# Fitting a nanobody to the helical face of an acetyltransferase

An aspartate juts from a helix of our target, a GNAT-family acetyltransferase from Streptomyces, and meets the CDR2 loop of a nanobody. What should that binder offer to this residue and its neighbours?

Target sequence: MTPVLHTERLTFRPYRPEDEDVFVALLRDEEVCRWMGQERVPEADLRTLFRAILTDVYPQHRFDVWGLWREEVYVGHAEVKKTGNADGHELITALAPQYWGRGLGTEVVRGLLRHAADNLGRKEAYGMVGADNTASLAMCRRLGFRHVRDVVGDDGTVTRLVVIPTTDPD

Starting binder: QVQLQESGGGLVQAGGSLRLSCAASGYTVDEYVNGWYRQAPGKEREFVAAISISGKLEYADSVKGRFTISRDNAKNTVYLQMNSLKPEDTAVYYCAALDIDGDYRFYWGQGTQVTVSS

Predicted complex (target, then binder):
Amino acid sequence: MTPVLHTERLTFRPYRPEDEDVFVALLRDEEVCRWMGQERVPEADLRTLFRAILTDVYPQHRFDVWGLWREEVYVGHAEVKKTGNADGHELITALAPQYWGRGLGTEVVRGLLRHAADNLGRKEAYGMVGADNTASLAMCRRLGFRHVRDVVGDDGTVTRLVVIPTTDPD
Amino acid sequence: QVQLQESGGGLVQAGGSLRLSCAASGYTVDEYVNGWYRQAPGKEREFVAAISISGKLEYADSVKGRFTISRDNAKNTVYLQMNSLKPEDTAVYYCAALDIDGDYRFYWGQGTQVTVSS
């Protein structure tokens, strides 16, 4: 049910069993963990998560999850899923650090917005961005995201809920 | 608030058996992926067994044929039956729950010690 998507430089492909190692390597990268606002977790935890995507998420059509590929090179991860922070869907992205600063993050978000509009029938999409993640917040402003509210976690961390129309993203 | 509490650990001779229990609250055990992990001193936590939301079972190669994970929805409890125990199985065993619809957050119990003597 999760479709293959294409942008100018990237293919968004549903994960296959052989992608487990690249997924684990991405999400254990310390800079990626900081970007996502997550502590680095044991490898075994990420392998359980990856296998749950294959065994539960795809078969039950719970949400959309992709590996991001530039030809045969894995560059990142993307999701579109319902959020508990709003009546709508959240966009989630992570790119390997060597691909930052090349406009690929913007390209991924635009690909996800097109998918949300065309395949999910959504007029808006959301993001959750750590309040101290100035680079991600700057990207969100350039894309046209609007701040909706702050969400304070149980540990006192502050995350910004942001929203953007799915149509006419430019 | 998700909470997990393990019980059933202890000292057992090699070849023996133990059953670990994980009492869950704050969710029902068929809503999340549930699993067992273990950690020996100085090592990273390793996977032991999992039961998916749909009920599919998964085991680490080192425990296949010896360990069985199960869940009881009525008692909201996850079990690990450990048979043919070896000294290499000595570790703190943790019950875990994974909310795949959320932020990929794992919830952990406090752990129960299993010690297998030769």

Every structure and every effect on binding here comes from computation, not experiment. Numbering runs sequentially along each chain, with no antibody scheme. Mutations are always in the binder, and each variant is built on and compared with the current lead, the best design so far.

## The CDR3 loop

Binder I100 rests against target V57 and R62. After I100R, does the binder hold the target more or less avidly? Far less avidly, the prediction says. No reliable binding pose emerges, plausibly because the new arginine brings positive charge up to R62.

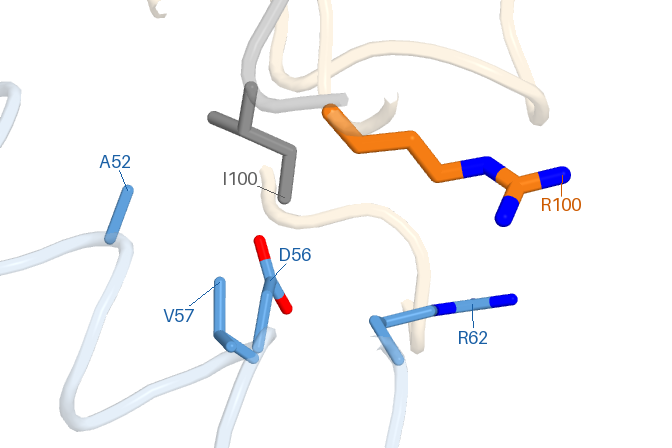
I100R is shown with the old side chain in gray, the new one in orange, and target A52, D56, V57 and R62 in blue. These views use one predicted model apiece and draw its polar contacts as dashes; some don't hold up in repeat predictions, and the text doesn't count them.

Binder L98 touches target T48 and L49, while Y104 lies against target L49, F63 and E79, hydrogen-bonding to the last. True or false: L98Y/Y104F costs some binding? True, predicted binding falls. Y98 keeps only L49, F104 shifts toward target L27, M36 and Q38, and salt bridges to target R28 and R51 disappear. Extra bulk at 98 may displace the binder, though this pair cannot assign blame.

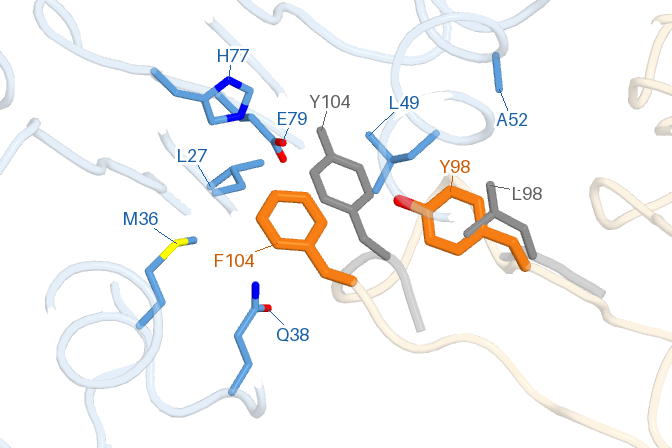
L98Y/Y104F is shown with target L27, M36, Q38, L49 and E79.

Binder D101 forms a salt bridge with target R62, and F106 leans on target D45 and T48. Would D101N/F106L be a stronger or a weaker candidate? Much weaker, as modelled. The binder finds no convincing placement, which could reflect the lost charge, the lost ring, or both.

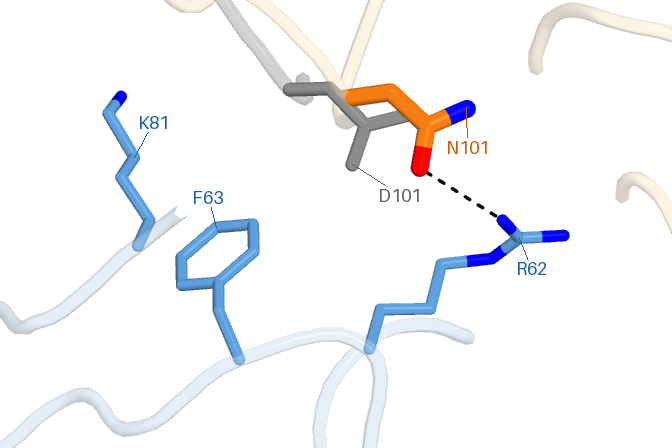
D101N is shown with target R62, F63 and K81.

## CDR2 and CDR3 along the helix

Binder E58 lies against target R51 in a salt bridge. What is your best estimate: does E58W strengthen, weaken or preserve binding? It strengthens predicted binding, and the variant becomes the current lead. W58 spreads over target R51, A52 and T55. Binder S54 gains a hydrogen bond to target D56, the aspartate we began with, while binder E44 loses its bridge to target R28. Broader packing could help, as could removing a negative charge from a fairly acidic face.

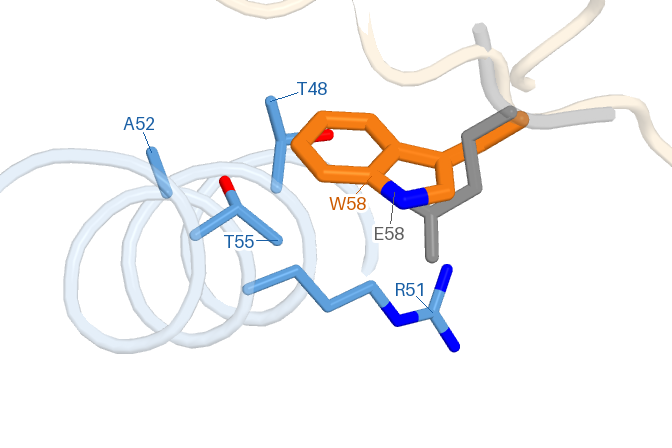
E58W is shown with target T48, R51, A52 and T55.

Binder S54 hydrogen-bonds to target D56 and the backbone of T55, whereas D103 has no lasting contact. Up, down or flat: binding after S54T/D103G? Up, by the computation, and both mutations are carried forward. T54 keeps those bonds and reaches target Q60. G103 only grazes target K81, while binder G102 loses its bond to K81 and packing on target A52 slips. The added methyl, the removed charge or a more flexible loop might be responsible.

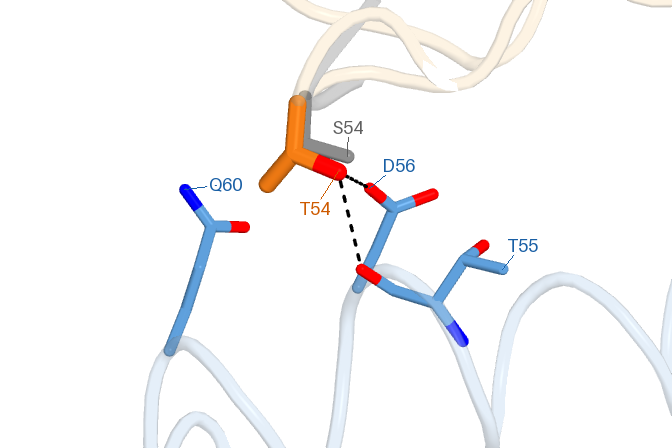
S54T is shown with target T55, D56 and Q60.

Binder W58 now covers target R51 and T55, and F106 still meets target D45 and T48. Does W58H/F106W retain less affinity than the current lead? No, predicted affinity is about the same, so the lead stays. H58 touches only R51, W106 keeps the old ring's partners, and binder L98 leaves T48. Both positions seem to accept a different ring.

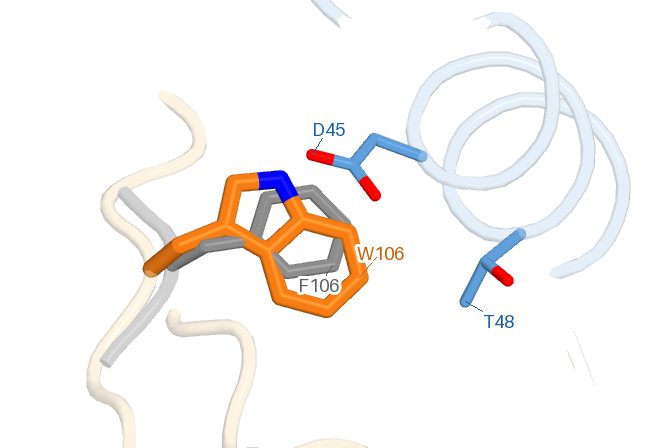
F106W is shown with target D45 and T48.

Binder I100 rests on target R62, and R105 has no regular partner on the target. After I100Y/R105Y, is binding more or less avid? Much less avid, in the model. Y100 touches target A52, D56, V57, R62 and F63, while Y105 stays unengaged. The added contacts do not explain the loss, although the large ring may be crowded.

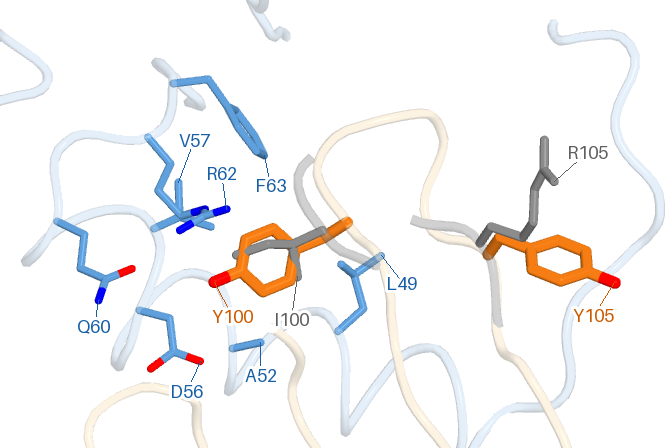
I100Y/R105Y is shown with target A52, D56, V57, R62 and F63.

Binder I53 holds target D56 through packing and a backbone hydrogen bond, and Y104 sits among target L49, F63 and E79. True or false: I53A/Y104L gives up binding? True, and the predicted loss is large. A53 keeps only the backbone bond, and L104 reaches only L49. The smaller side chains probably leave gaps, though we cannot tell which matters more.

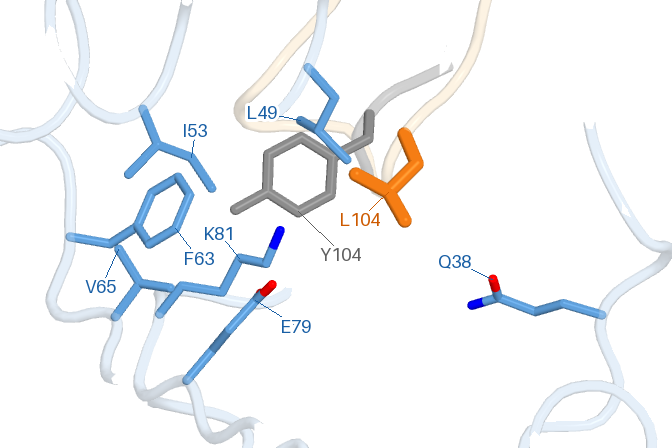
Y104L is shown with target L49, F63 and E79.

Return to binder W58, lying across target R51 and T55. Would W58Q make a stronger or a weaker candidate? Neither: it computes as roughly equivalent, and W58 stays. Q58 lies against R51 and hydrogen-bonds to it. Since glutamine and histidine both appear acceptable, the earlier gain may owe more to removing glutamate's charge than to tryptophan's size.

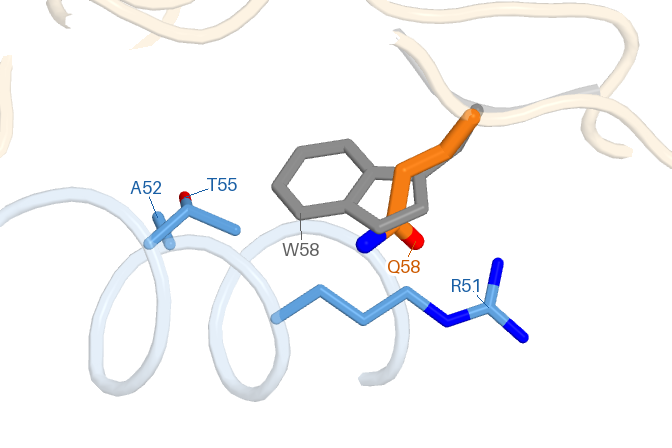
W58Q is shown with target R51, A52 and T55.

## The middle of the helical face

Binder V33, in CDR1, just brushes target T48, A52 and D56, while L98 sits on T48. Would you expect V33A/L98E to strengthen, weaken or preserve binding? It weakens binding sharply, by this prediction. No dependable complex forms in the model. A likely cause is a charge placed where leucine supplied nonpolar packing, although trimming V33 may contribute.

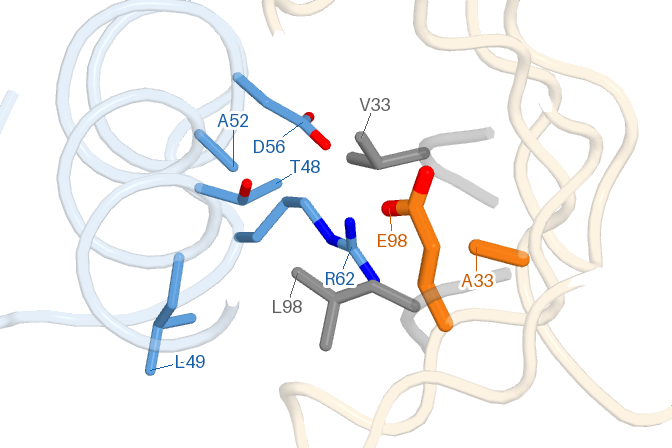
V33A/L98E is shown with target T48, L49, A52 and D56.

Binder S52 hydrogen-bonds to target D56, and R105 remains without a steady contact. Is binding up, down or flat after S52D/R105Y? Far down, as computed. The binder's position becomes uncertain, and repulsion between the new aspartate and D56 is the natural suspect. R105Y has now appeared in two poor variants, however, so it cannot be cleared.

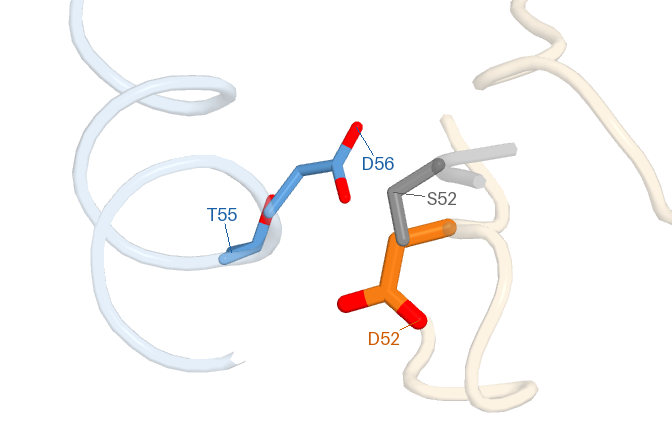
S52D is shown with target T55 and D56.

## The nonpolar side chains of CDR3

Binder Y104 contacts target L49 and F63 and offers its hydroxyl to target E79. Does Y104F alone retain less affinity than the current lead? No, modelled affinity is much the same, and Y104 stays. F104 settles among target L49, I53, V57 and F63, while binder S52 loses its bond to target D56. Nonpolar packing apparently makes up for the hydroxyl. This also points to L98Y in the earlier pair, although the lead has changed since then.

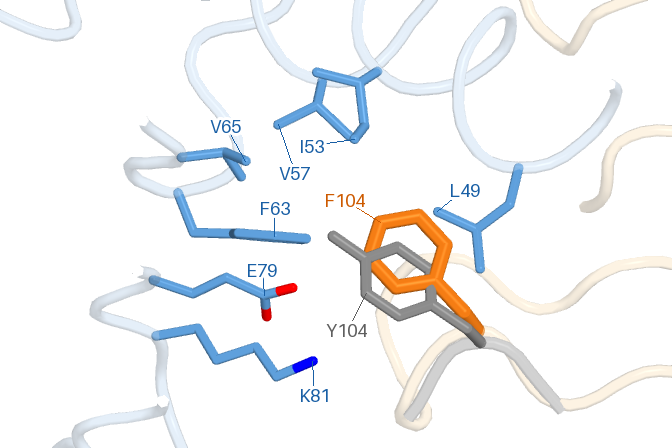
Y104F is shown with target L49, I53, V57, F63 and E79.

Binder I100 touches target R62, and F106 touches target D45 and T48. After I100V/F106W, does the binder hold on more or less avidly? Apparently neither: predicted binding is about level, and the lead is kept. V100 contacts target V57 instead, and W106 covers the same residues as before. Each replacement probably preserves the character its position needs.

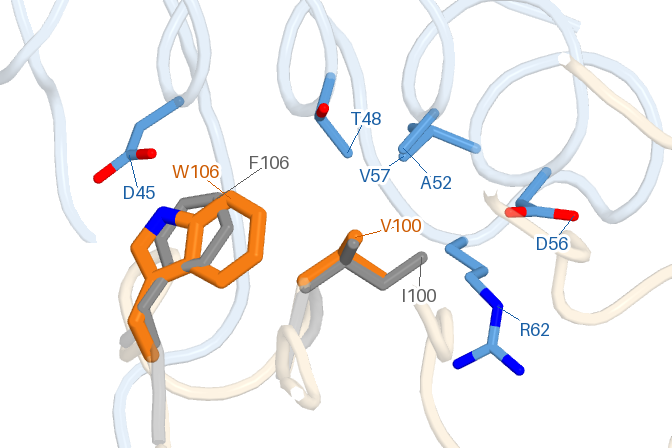
I100V/F106W is shown with target D45, T48, V57 and R62.

## Around target T55, D56 and R62

Binder I53 meets target D56 with both side chain and backbone. True or false: I53R costs binding? True, and heavily so in the prediction. R53 gains a salt bridge to D56 and a hydrogen bond to target Q60, but comes close to the positive target R62. Binder T54 also loses its backbone-mediated bonds to target T55 and D56. Repulsion and a disturbed loop seem to outweigh the new bridge.

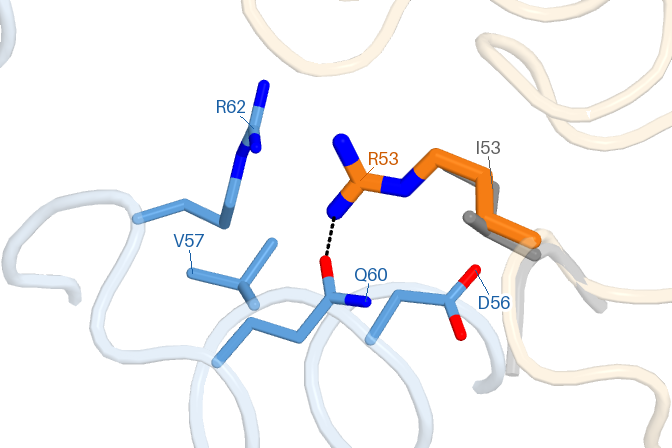
I53R is shown with target D56, V57, Q60 and R62.

Binder S52 donates a hydrogen bond to target D56, and binder K56 lies against target T55. Is S52A/K56V a stronger or a weaker candidate? Stronger, as modelled, and it becomes the current lead. The new alanine only skims T55 and D56, V56 rests on T55, and binder W58 regains target A52. A compact valine may suit the threonine's methyl better than a flexible, charged lysine does.

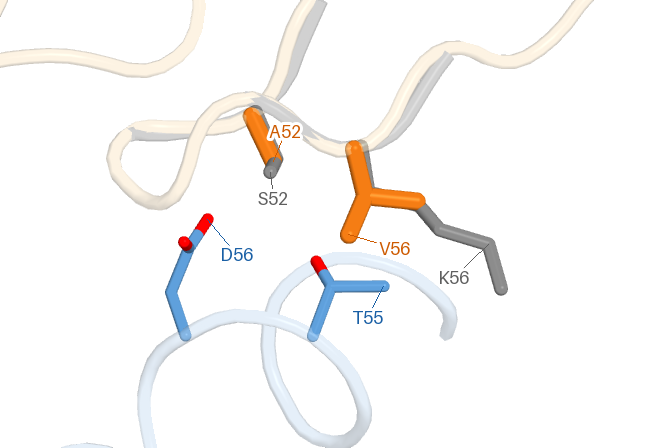
S52A/K56V is shown with target T55 and D56.

In this lead, binder I100 still leans on target R62. By your estimate, does I100V alone strengthen, weaken or preserve binding? It roughly preserves computed binding, and I100 stays. V100 keeps the R62 contact, suggesting that isoleucine's extra carbon adds little.

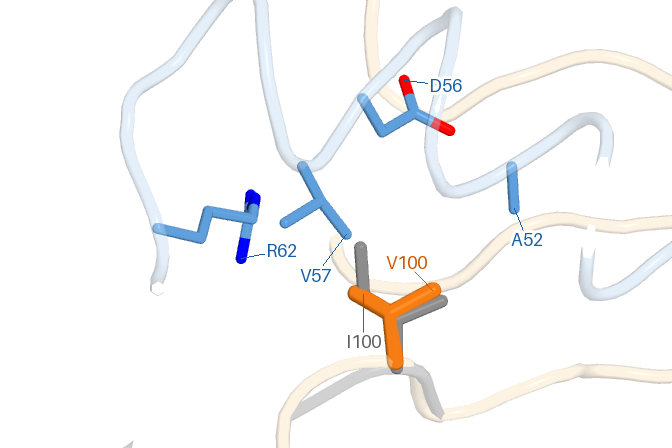
I100V is shown with target A52, D56, V57 and R62.

Binder T54 hydrogen-bonds to target T55 and D56 and presses against D56 and Q60, with I100 on target R62. Up, down or flat after T54Q/I100T? Predicted binding goes steeply down. Q54 keeps Q60 and the backbone bond to D56 but loses the other hydrogen bonds. T100 touches target V57 and hydrogen-bonds to R62. Losing the short hydroxyl side chain at 54 may be the cause, or polarity at 100, or both.

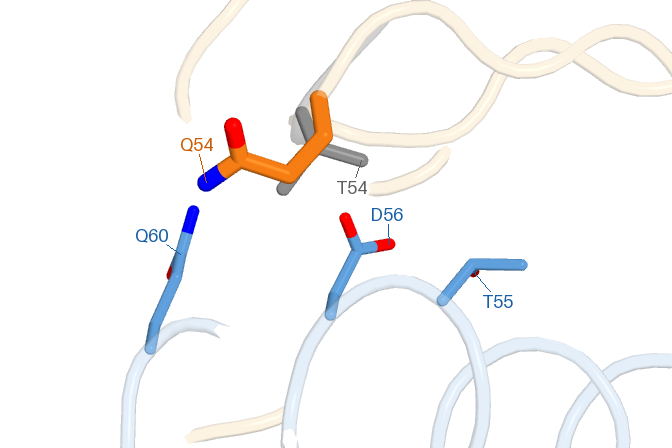
T54Q is shown with target T55, D56 and Q60.

Binder A52 makes only glancing contact with target T55 and D56. Does the reversion A52S retain less affinity than the current lead? No, expected affinity is about equal, and alanine stays. Serine restores the bond to D56, while binder W58 loses target A52. The two residues seem interchangeable, which points to K56V as the source of the earlier gain.

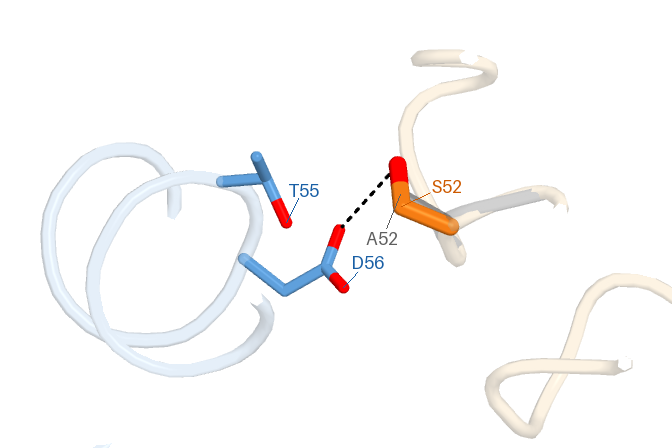
A52S in the binder is shown with target T55 and D56.

## The whole interface

The best design overall carries S52A/S54T/K56V/E58W/D103G. Its interface is modelled with confidence, and it is predicted to bind far better than the start.

Final binder: QVQLQESGGGLVQAGGSLRLSCAASGYTVDEYVNGWYRQAPGKEREFVAAIAITGVLWYADSVKGRFTISRDNAKNTVYLQMNSLKPEDTAVYYCAALDIDGGYRFYWGQGTQVTVSS

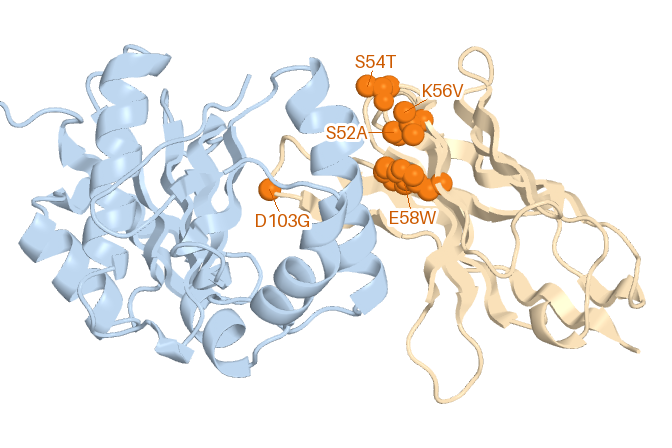
The whole final complex is shown with the target in pale blue, the binder in pale orange and the side chains that differ from the start as orange spheres.

So what does this target want? Around target T55 and D56, the predictions favor a CDR2 with isoleucine at 53, a short hydroxyl side chain at 54 and valine at 56. Position 52 takes alanine or serine, and 58 prefers an uncharged residue against target R51.

In CDR3, they favor leucine at 98, isoleucine or valine at 100, and aromatic rings at 104 and 106, with D101 kept opposite target R62. Much of that evidence comes from paired mutations. Binder framework residues Y37, E44 and R45 add polar contacts to target T48, R28 and D45, respectively, though no variant tests them.

The predictions argue against arginine at 53 or 100, close to target R62. Less directly, they discourage acids at 52 or 98, bulky rings at 98 or 100, and shrinking the side chains at 53 and 104 together. On this face, they favor a close fit that leaves the backbone bonds to target D56 intact.